Interviewer: The target is hydrogenase maturation protease: MKDEKLQTTKLTSFLVIGYGNQLRGDDGIGPQVAEAVEQWNLPQIQVKSLHQLTPELADDLAKVDCAIFVDAWMTESSDFSGVKVEKIEPVSAGNLLLGHASNPRSLLAIALTLYGNSPQSWLISVPGINFEFSDRLSPSAETGVKAALEQIQRLISPEII

The starting minibinder is: MSFAEEMAARYPTLRQADLAENREIFLFILRRIADGDRLTPDAIELGQFIIDVLEERNDADDPEFQELADRYRRSRARRQQ

Predicted complex (target, then binder):
Amino acid sequence: MKDEKLQTTKLTSFLVIGYGNQLRGDDGIGPQVAEAVEQWNLPQIQVKSLHQLTPELADDLAKVDCAIFVDAWMTESSDFSGVKVEKIEPVSAGNLLLGHASNPRSLLAIALTLYGNSPQSWLISVPGINFEFSDRLSPSAETGVKAALEQIQRLISPEII
Amino acid sequence: MSFAEEMAARYPTLRQADLAENREIFLFILRRIADGDRLTPDAIELGQFIIDVLEERNDADDPEFQELADRYRRSRARRQQ
């Protein structure tokens, strides 16, 4: 009788957010990862490819089971050293008001505080080496996009964790 | 630690902070609280806390803040009946 919550919604919902400025070289990593995930055409996955994070994303975050944030980080090394996959938590309520909308952890805290729901979330950080004005990724950043896609596939698979 | 305890711990810092850096988040939160019907009790407390902080600072003359604070108060009055 009270089994509605256990059975009919087995498919875990995901929001994948890739963000960065696609006109700033390797800062385009996040958006390119998101656009590639979108081509998978998986109905449980909502994708956003954005210049930057905004507080309005808290509305979307409150509606999904899981979220994956993808961005670039600057390194001086041209050697690809792998992507960083970090499980992230909302900032504390006290730190929510000291943060910026550009921080995924602040967005999670807003969703939790306003709506009582915050998705299980990960941040995938991909190393980039060239952030000059360009619409092209460096070769190492292209390798990073592929590595990030492999990590996202693992996270969305029900067998992996 | 309770939501109220966490807010109280940060209150002295927020009174002195440059709100320009956090204005986008503050106004977004106030907008959702003023207009929303399905908010947590913590969200309501957060909205009042933001209003209290901004009114105690001389930044309270922001027209967008004043509009949102007025909407929040009218929304609270309707819910209290």

Designer: Every structure and outcome here is a computed prediction, with no binding measurements behind it.

Interviewer: Round 1 changes the binder's M to L at position 7 and I to T at position 25. M7 touches target L97, and I25 meets target H100 and A101. How would you describe the impact on binding?

Designer: Positive, the prediction says, so this becomes the reference. L7 reaches target A93 as well as L97, while T25 shifts to target P55. The helices may settle more snugly, though neither change can be credited alone.

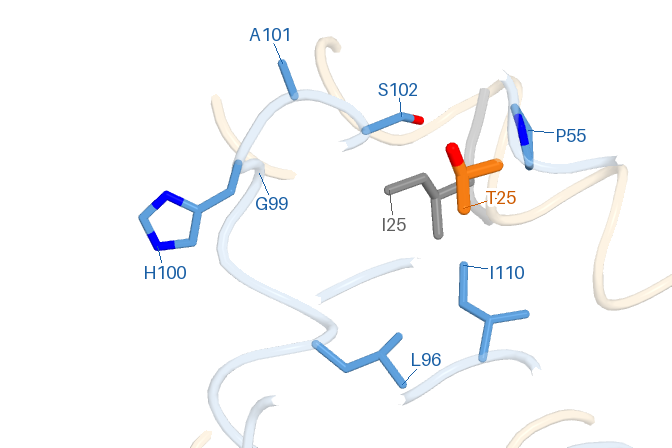
I to T at position 25 near target P55, H100 and A101, with the old side chain gray, the new one orange and target residues blue. Each close-up shows one of several predicted models, with close polar atoms joined by dashes; only those that persist from model to model count as bonds in the text.

Interviewer: Round 2 brings E to L at position 21, L to D at 39 and A to Q at 43. E21 has no steady partner, L39 grazes target L114, and A43 rests against it. How well does this version bind?

Designer: Much less well than the reference, by prediction. L21 meets target H100 and Q43 hydrogen-bonds to target L114's backbone, but D39 loses contact. Polar groups may be poor company for that leucine.

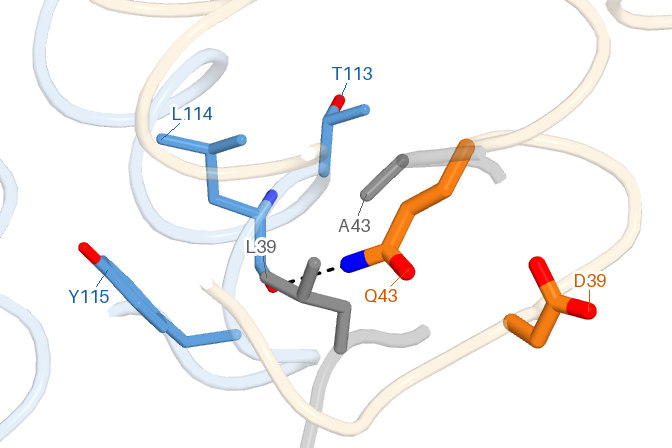
A to Q at position 43 and L to D at 39, beside target T113, L114 and Y115.

Interviewer: Round 3 has F to M at position 3, E to M at 21 and F to L at 28. F3 touches target A93 and T113, and F28 covers target P55 and E56. Is association disrupted?

Designer: Yes, severely, as modelled. M3 keeps the same partners and M21 brushes target L97, but L28 retains only P55. Lost aromatic surface might contribute, but the cause isn't isolated.

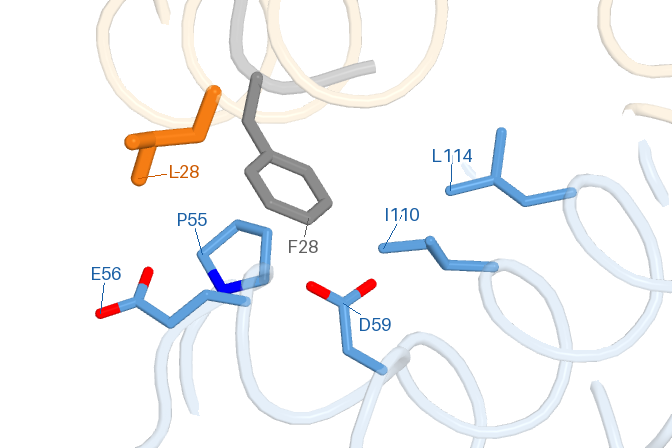
F to L at position 28, near target P55, E56 and D59.

Interviewer: Round 4 tries F to I at position 26, which touches target L97, and A to E at 43, against target L114. Is binding increased, decreased or unchanged?

Designer: Greatly decreased, in the prediction. I26 still meets L97, while E43 only skims target T113 and L114. A charge probably sits badly where a methyl group fitted.

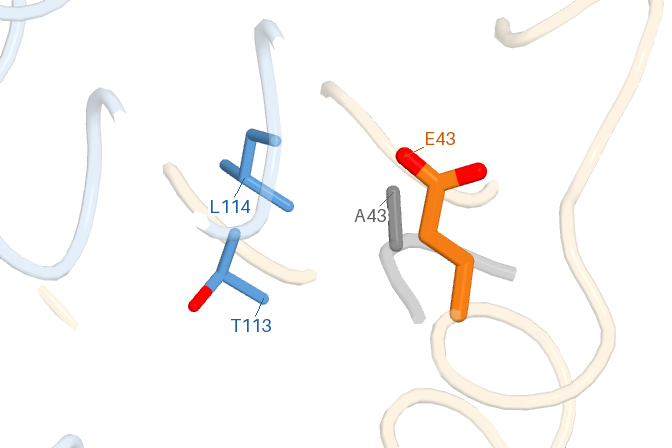
A to E at position 43, beside target T113 and L114.

Interviewer: Round 5 takes R to M at position 10, L to K at 39 and A to N at 43. R10 hydrogen-bonds to target G94 and N95, and the others border target L114. Is this a gain in affinity?

Designer: No, predicted affinity falls. M10 touches target G94, L97 and L98 but cannot replace arginine's hydrogen bonds, and K39 has no steady partner. N43 bonds to L114's backbone, apparently without making up the loss.

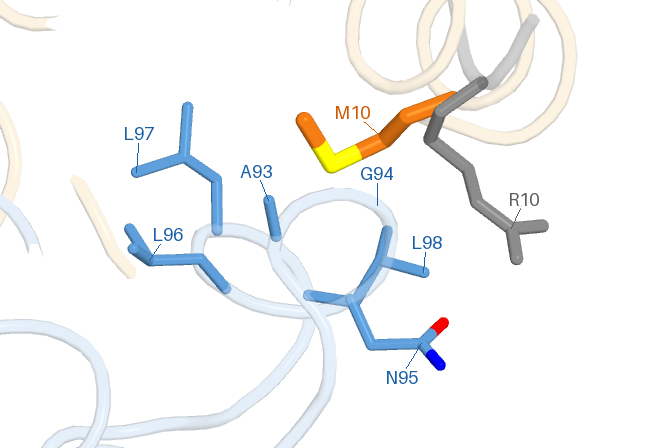
R to M at position 10, along target A93 to L98.

Interviewer: Round 6 is L to Q at position 7 and F to N at 28. L7 contacts target A93 and L97, and F28 target P55 and E56. Could this cost some grip?

Designer: Yes, the modelled grip loosens. Q7 hydrogen-bonds to A93's backbone and N28 to E56, but binder E6 lets go of A93. The new bonds may not repay the cost of stripping water from these amides.

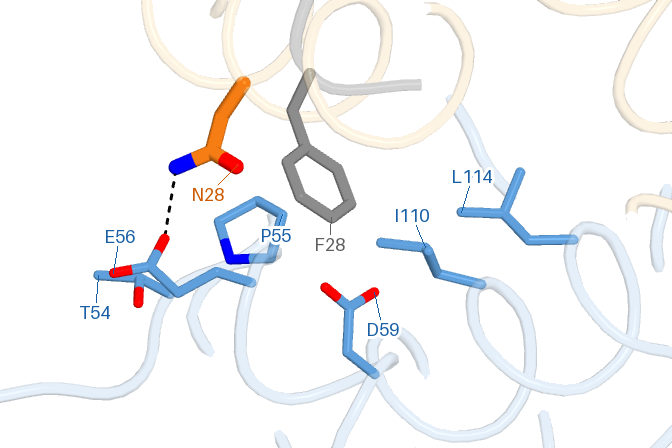
F to N at position 28, near target P55 and E56.

Interviewer: Round 7 changes L to F at position 39, at the edge of target L114, and F to N at 49, against target L97. What is the impact on binding?

Designer: Strongly negative, the prediction suggests. F39 lies against target L114 and Y115, but N49 leaves the interface. Uncovering the hydrophobic L97 plausibly outweighs anything the binder's loop gains.

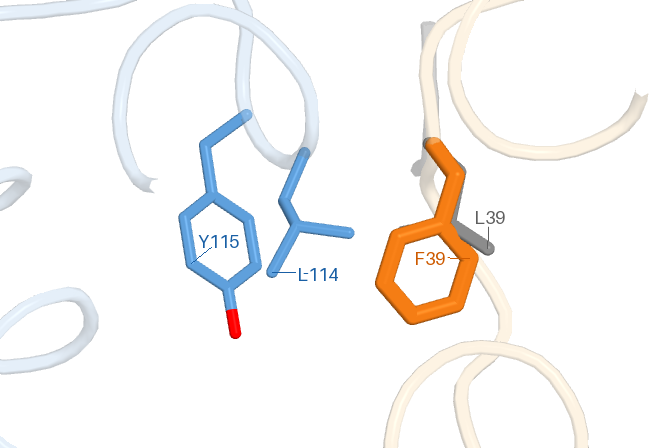
L to F at position 39, beside target L114 and Y115.

Interviewer: Round 8 pairs R to V at position 32 with F to L at 49. R32 forms a salt bridge with target D59 and touches target L114, while F49 meets target L97. How well does this bind?

Designer: It is expected to bind less well. V32 contacts target L114 and Y115, but the salt bridge is gone, and L49 hardly reaches L97. Either loss could matter.

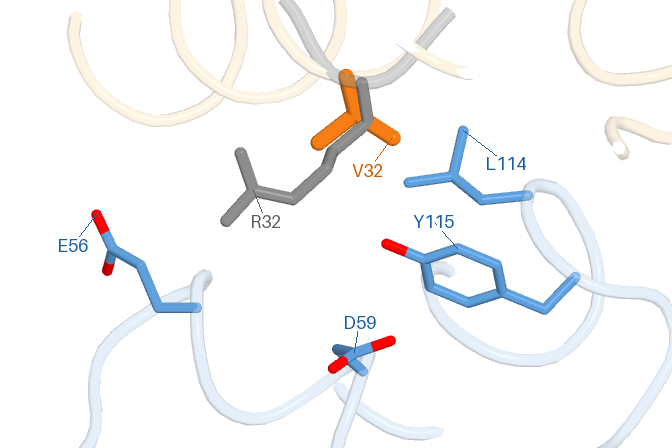
R to V at position 32, near target D59, L114 and Y115.

Interviewer: Round 9 has L to H at position 14 and F to V at 26. Both old residues lean on target L97. Does this disrupt association?

Designer: Yes, predicted association weakens. Neither new residue holds a steady contact. Binder Y11 picks up backbone hydrogen bonds to target L97 and L98, but these seem not to replace the lost hydrophobic cover.

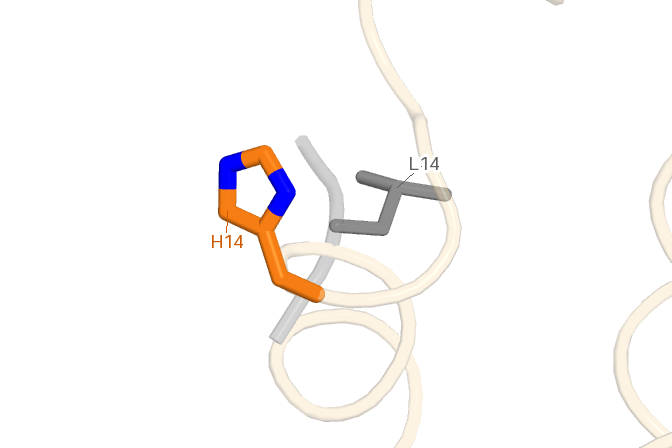
L to H at position 14, with the old binder laid onto the new pose and no target residue near enough to draw.

Interviewer: Round 10 tries D to L at position 18, which touches target L98, and T to V at 25, which touches target P55. How would you classify the effect on binding?

Designer: Decreased, as computed. L18 finds no lasting partner, V25 moves to target A101, and binder R10 loses its bond to target G94. Extra hydrophobicity probably helps only where it finds a matching surface.

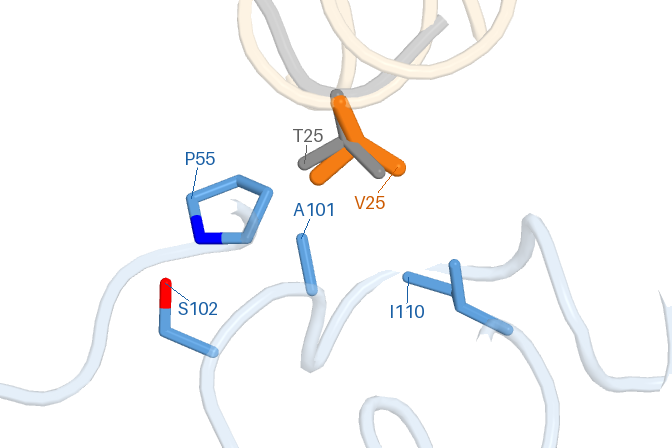
T to V at position 25, near target P55 and A101.

Interviewer: Round 11 brings A to M at position 17, a loop residue without steady contact, and F to Y at 26, against target L97. Is affinity gained?

Designer: Yes, predicted affinity improves, and this becomes the reference. M17 reaches target L98. Y26 stays against L97 and adds a hydrogen bond to its backbone, while binder L46 and I50 close in on it and binder L7 withdraws. Methionine's reach, tyrosine's hydroxyl or both could be responsible.

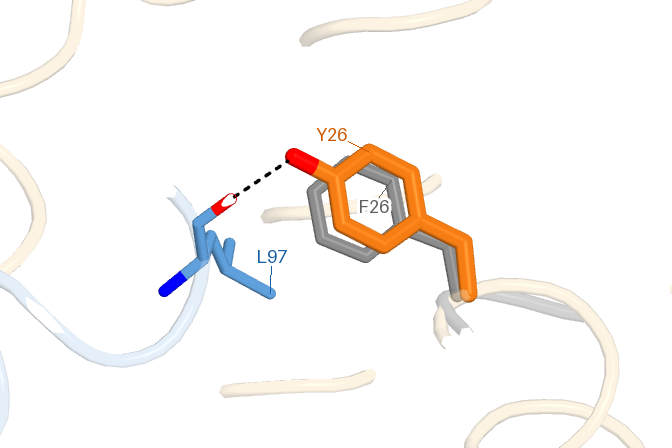
F to Y at position 26, beside target L97.

Interviewer: Round 12 takes R to K at position 10, L to F at 46 and I to L at 50. R10 bonds to target G94 and N95, L46 touches target L96, L97 and T113, and I50 meets L97. Could the grip suffer?

Designer: Yes, it is predicted to loosen. F46 and L50 keep the same partners, but K10 drops the G94 hydrogen bond and a contact with target L98. Arginine's broader head may span this stretch better.

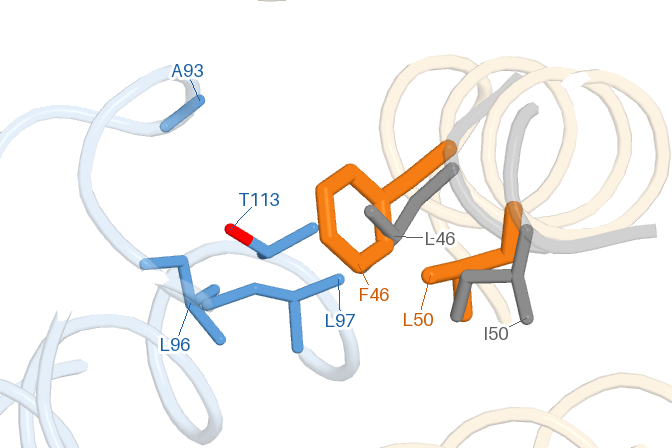
L to F at position 46 and I to L at 50, near target L96, L97 and T113.

Interviewer: Round 13 is E to D at position 6 and N to P at 22. Both hydrogen-bond to the target's backbone, E6 at A93 and N22 at L97 and G99. How would you describe the impact?

Designer: Negligible, by prediction, so the reference stays. D6 bonds to target S92, A93 and G94, while P22 gives up asparagine's bonds. Gain and loss may cancel.

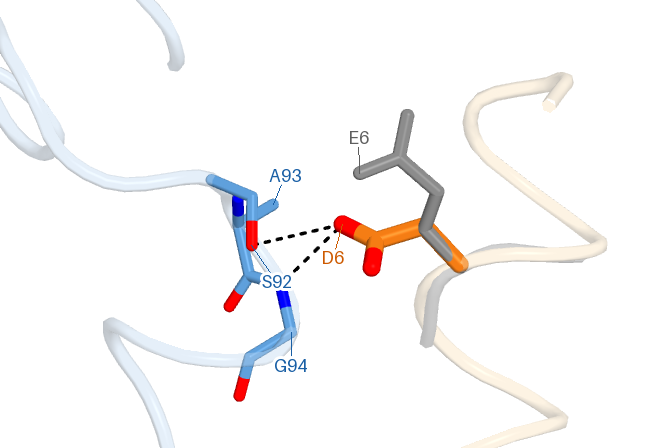
E to D at position 6, beside target S92, A93 and G94.

Interviewer: Round 14 has F to V at position 3, F to P at 28 and A to I at 43. F3 touches target A93 and T113, F28 now covers target P55, E56, A58 and D59, and A43 meets target L114. How well does this bind?

Designer: Far less well, according to the prediction. The binder can't be placed reliably, so there are no contacts to interpret. Proline may distort the second helix, and isoleucine may crowd L114.

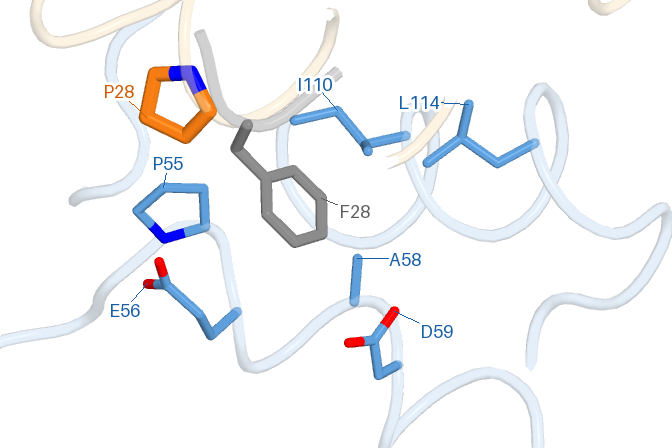
F to P at position 28, laid onto the earlier design's pose near target P55, E56, A58 and D59.

Interviewer: Round 15 tries N to H at position 22, bonded to target L97 and G99, and F to G at 28, over the target's P55 patch. Is association disrupted?

Designer: No, modelled association is about the same, and the reference stays. G28 scarcely reaches P55, but H22 bonds to target L98's backbone, and binder E21 and T25 bond to target H100 and A101, respectively. Those gains may offset the missing ring.

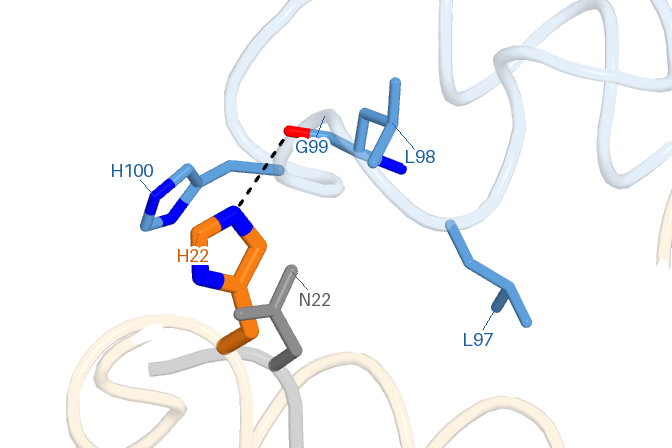
N to H at position 22, beside target L97 to H100.

Interviewer: Round 16 changes E to H at position 6, bonded to target A93, and L to A at 46, against target L96, L97 and T113. Is binding increased, decreased or unchanged?

Designer: Sharply decreased, as computed. H6 touches target G94, A46 only brushes T113, and binder R10 loses hold of G94. Shortening the leucine probably leaves a hydrophobic gap.

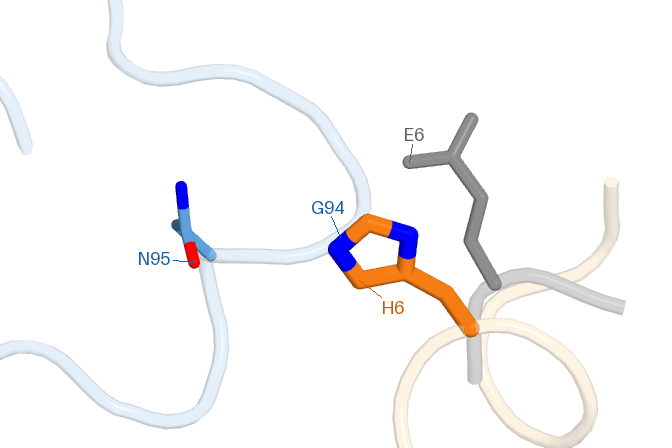
E to H at position 6 near target G94 and N95, with the old binder laid onto the new pose.

Interviewer: Round 17 brings N to H at position 22, I to V at 33 and D to K at 42. N22 bonds to target L97 and G99, I33 touches target L114, and D42 grazes target T113. Is this a gain in affinity?

Designer: Yes, predicted affinity rises, making this the reference. H22 bonds to target L98's backbone, while V33 and K42 only skim L114 and T113. The contacts don't clearly explain the gain.

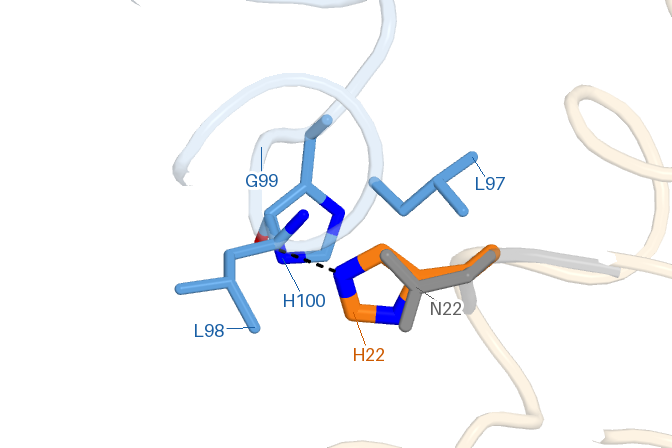
N to H at position 22, near target L97, L98 and G99.

Interviewer: Round 18 pairs L to S at position 14, which touches target L97 and L98, with R to W at 32, salt-bridged to target D59. Could this cost some grip?

Designer: Yes, the predicted grip loosens greatly. W32 bonds to target L114's backbone and touches target Y115, but the salt bridge disappears and S14 loses both leucines. Those losses echo rounds 8 and 9, and probably both contribute.

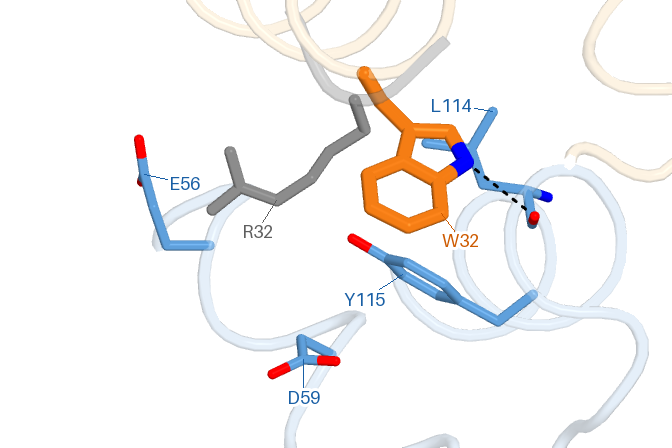
R to W at position 32, near target D59, L114 and Y115.

Interviewer: Which design is best overall?

Designer: The one from round 17, predicted to be far better than the start, with a confidently modelled interface. It carries forward L7, M17, H22, T25, Y26, V33 and K42: MSFAEELAARYPTLRQMDLAEHRETYLFILRRVADGDRLTPKAIELGQFIIDVLEERNDADDPEFQELADRYRRSRARRQQ

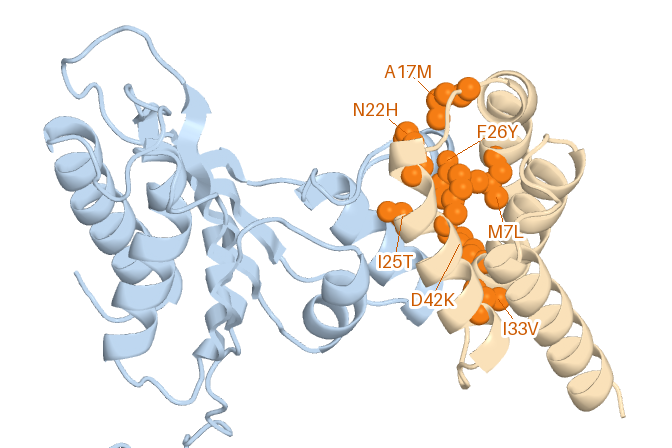
The final complex, with the target pale blue, the binder pale orange and side chains that differ from the start as orange spheres.

Interviewer: What does this target want from a binder?

Designer: The predictions favor hydrophobic cover for target L97 and L98, supplied by binder L14, M17, Y26, L46, F49 and I50. They also favor side chains that hydrogen-bond to the backbone of that stretch, as binder E6, R10, H22 and Y26 do. Around target L114, they favor a small residue at binder position 43, alongside binder T40's backbone bonds and an arginine at 32 that pairs with target D59. Binder F3 covers target A93 and T113, and binder F28 covers the target's P55 patch, although other contacts can apparently stand in for that ring.

They disfavor shrinking the leucines and rings around target L97 or swapping them for small polar residues, removing arginine at binder positions 10 or 32, and enlarging position 43. Because the changes come in groups, each preference is an inference, but a new hydrogen bond often seems unable to pay for lost hydrophobic fit.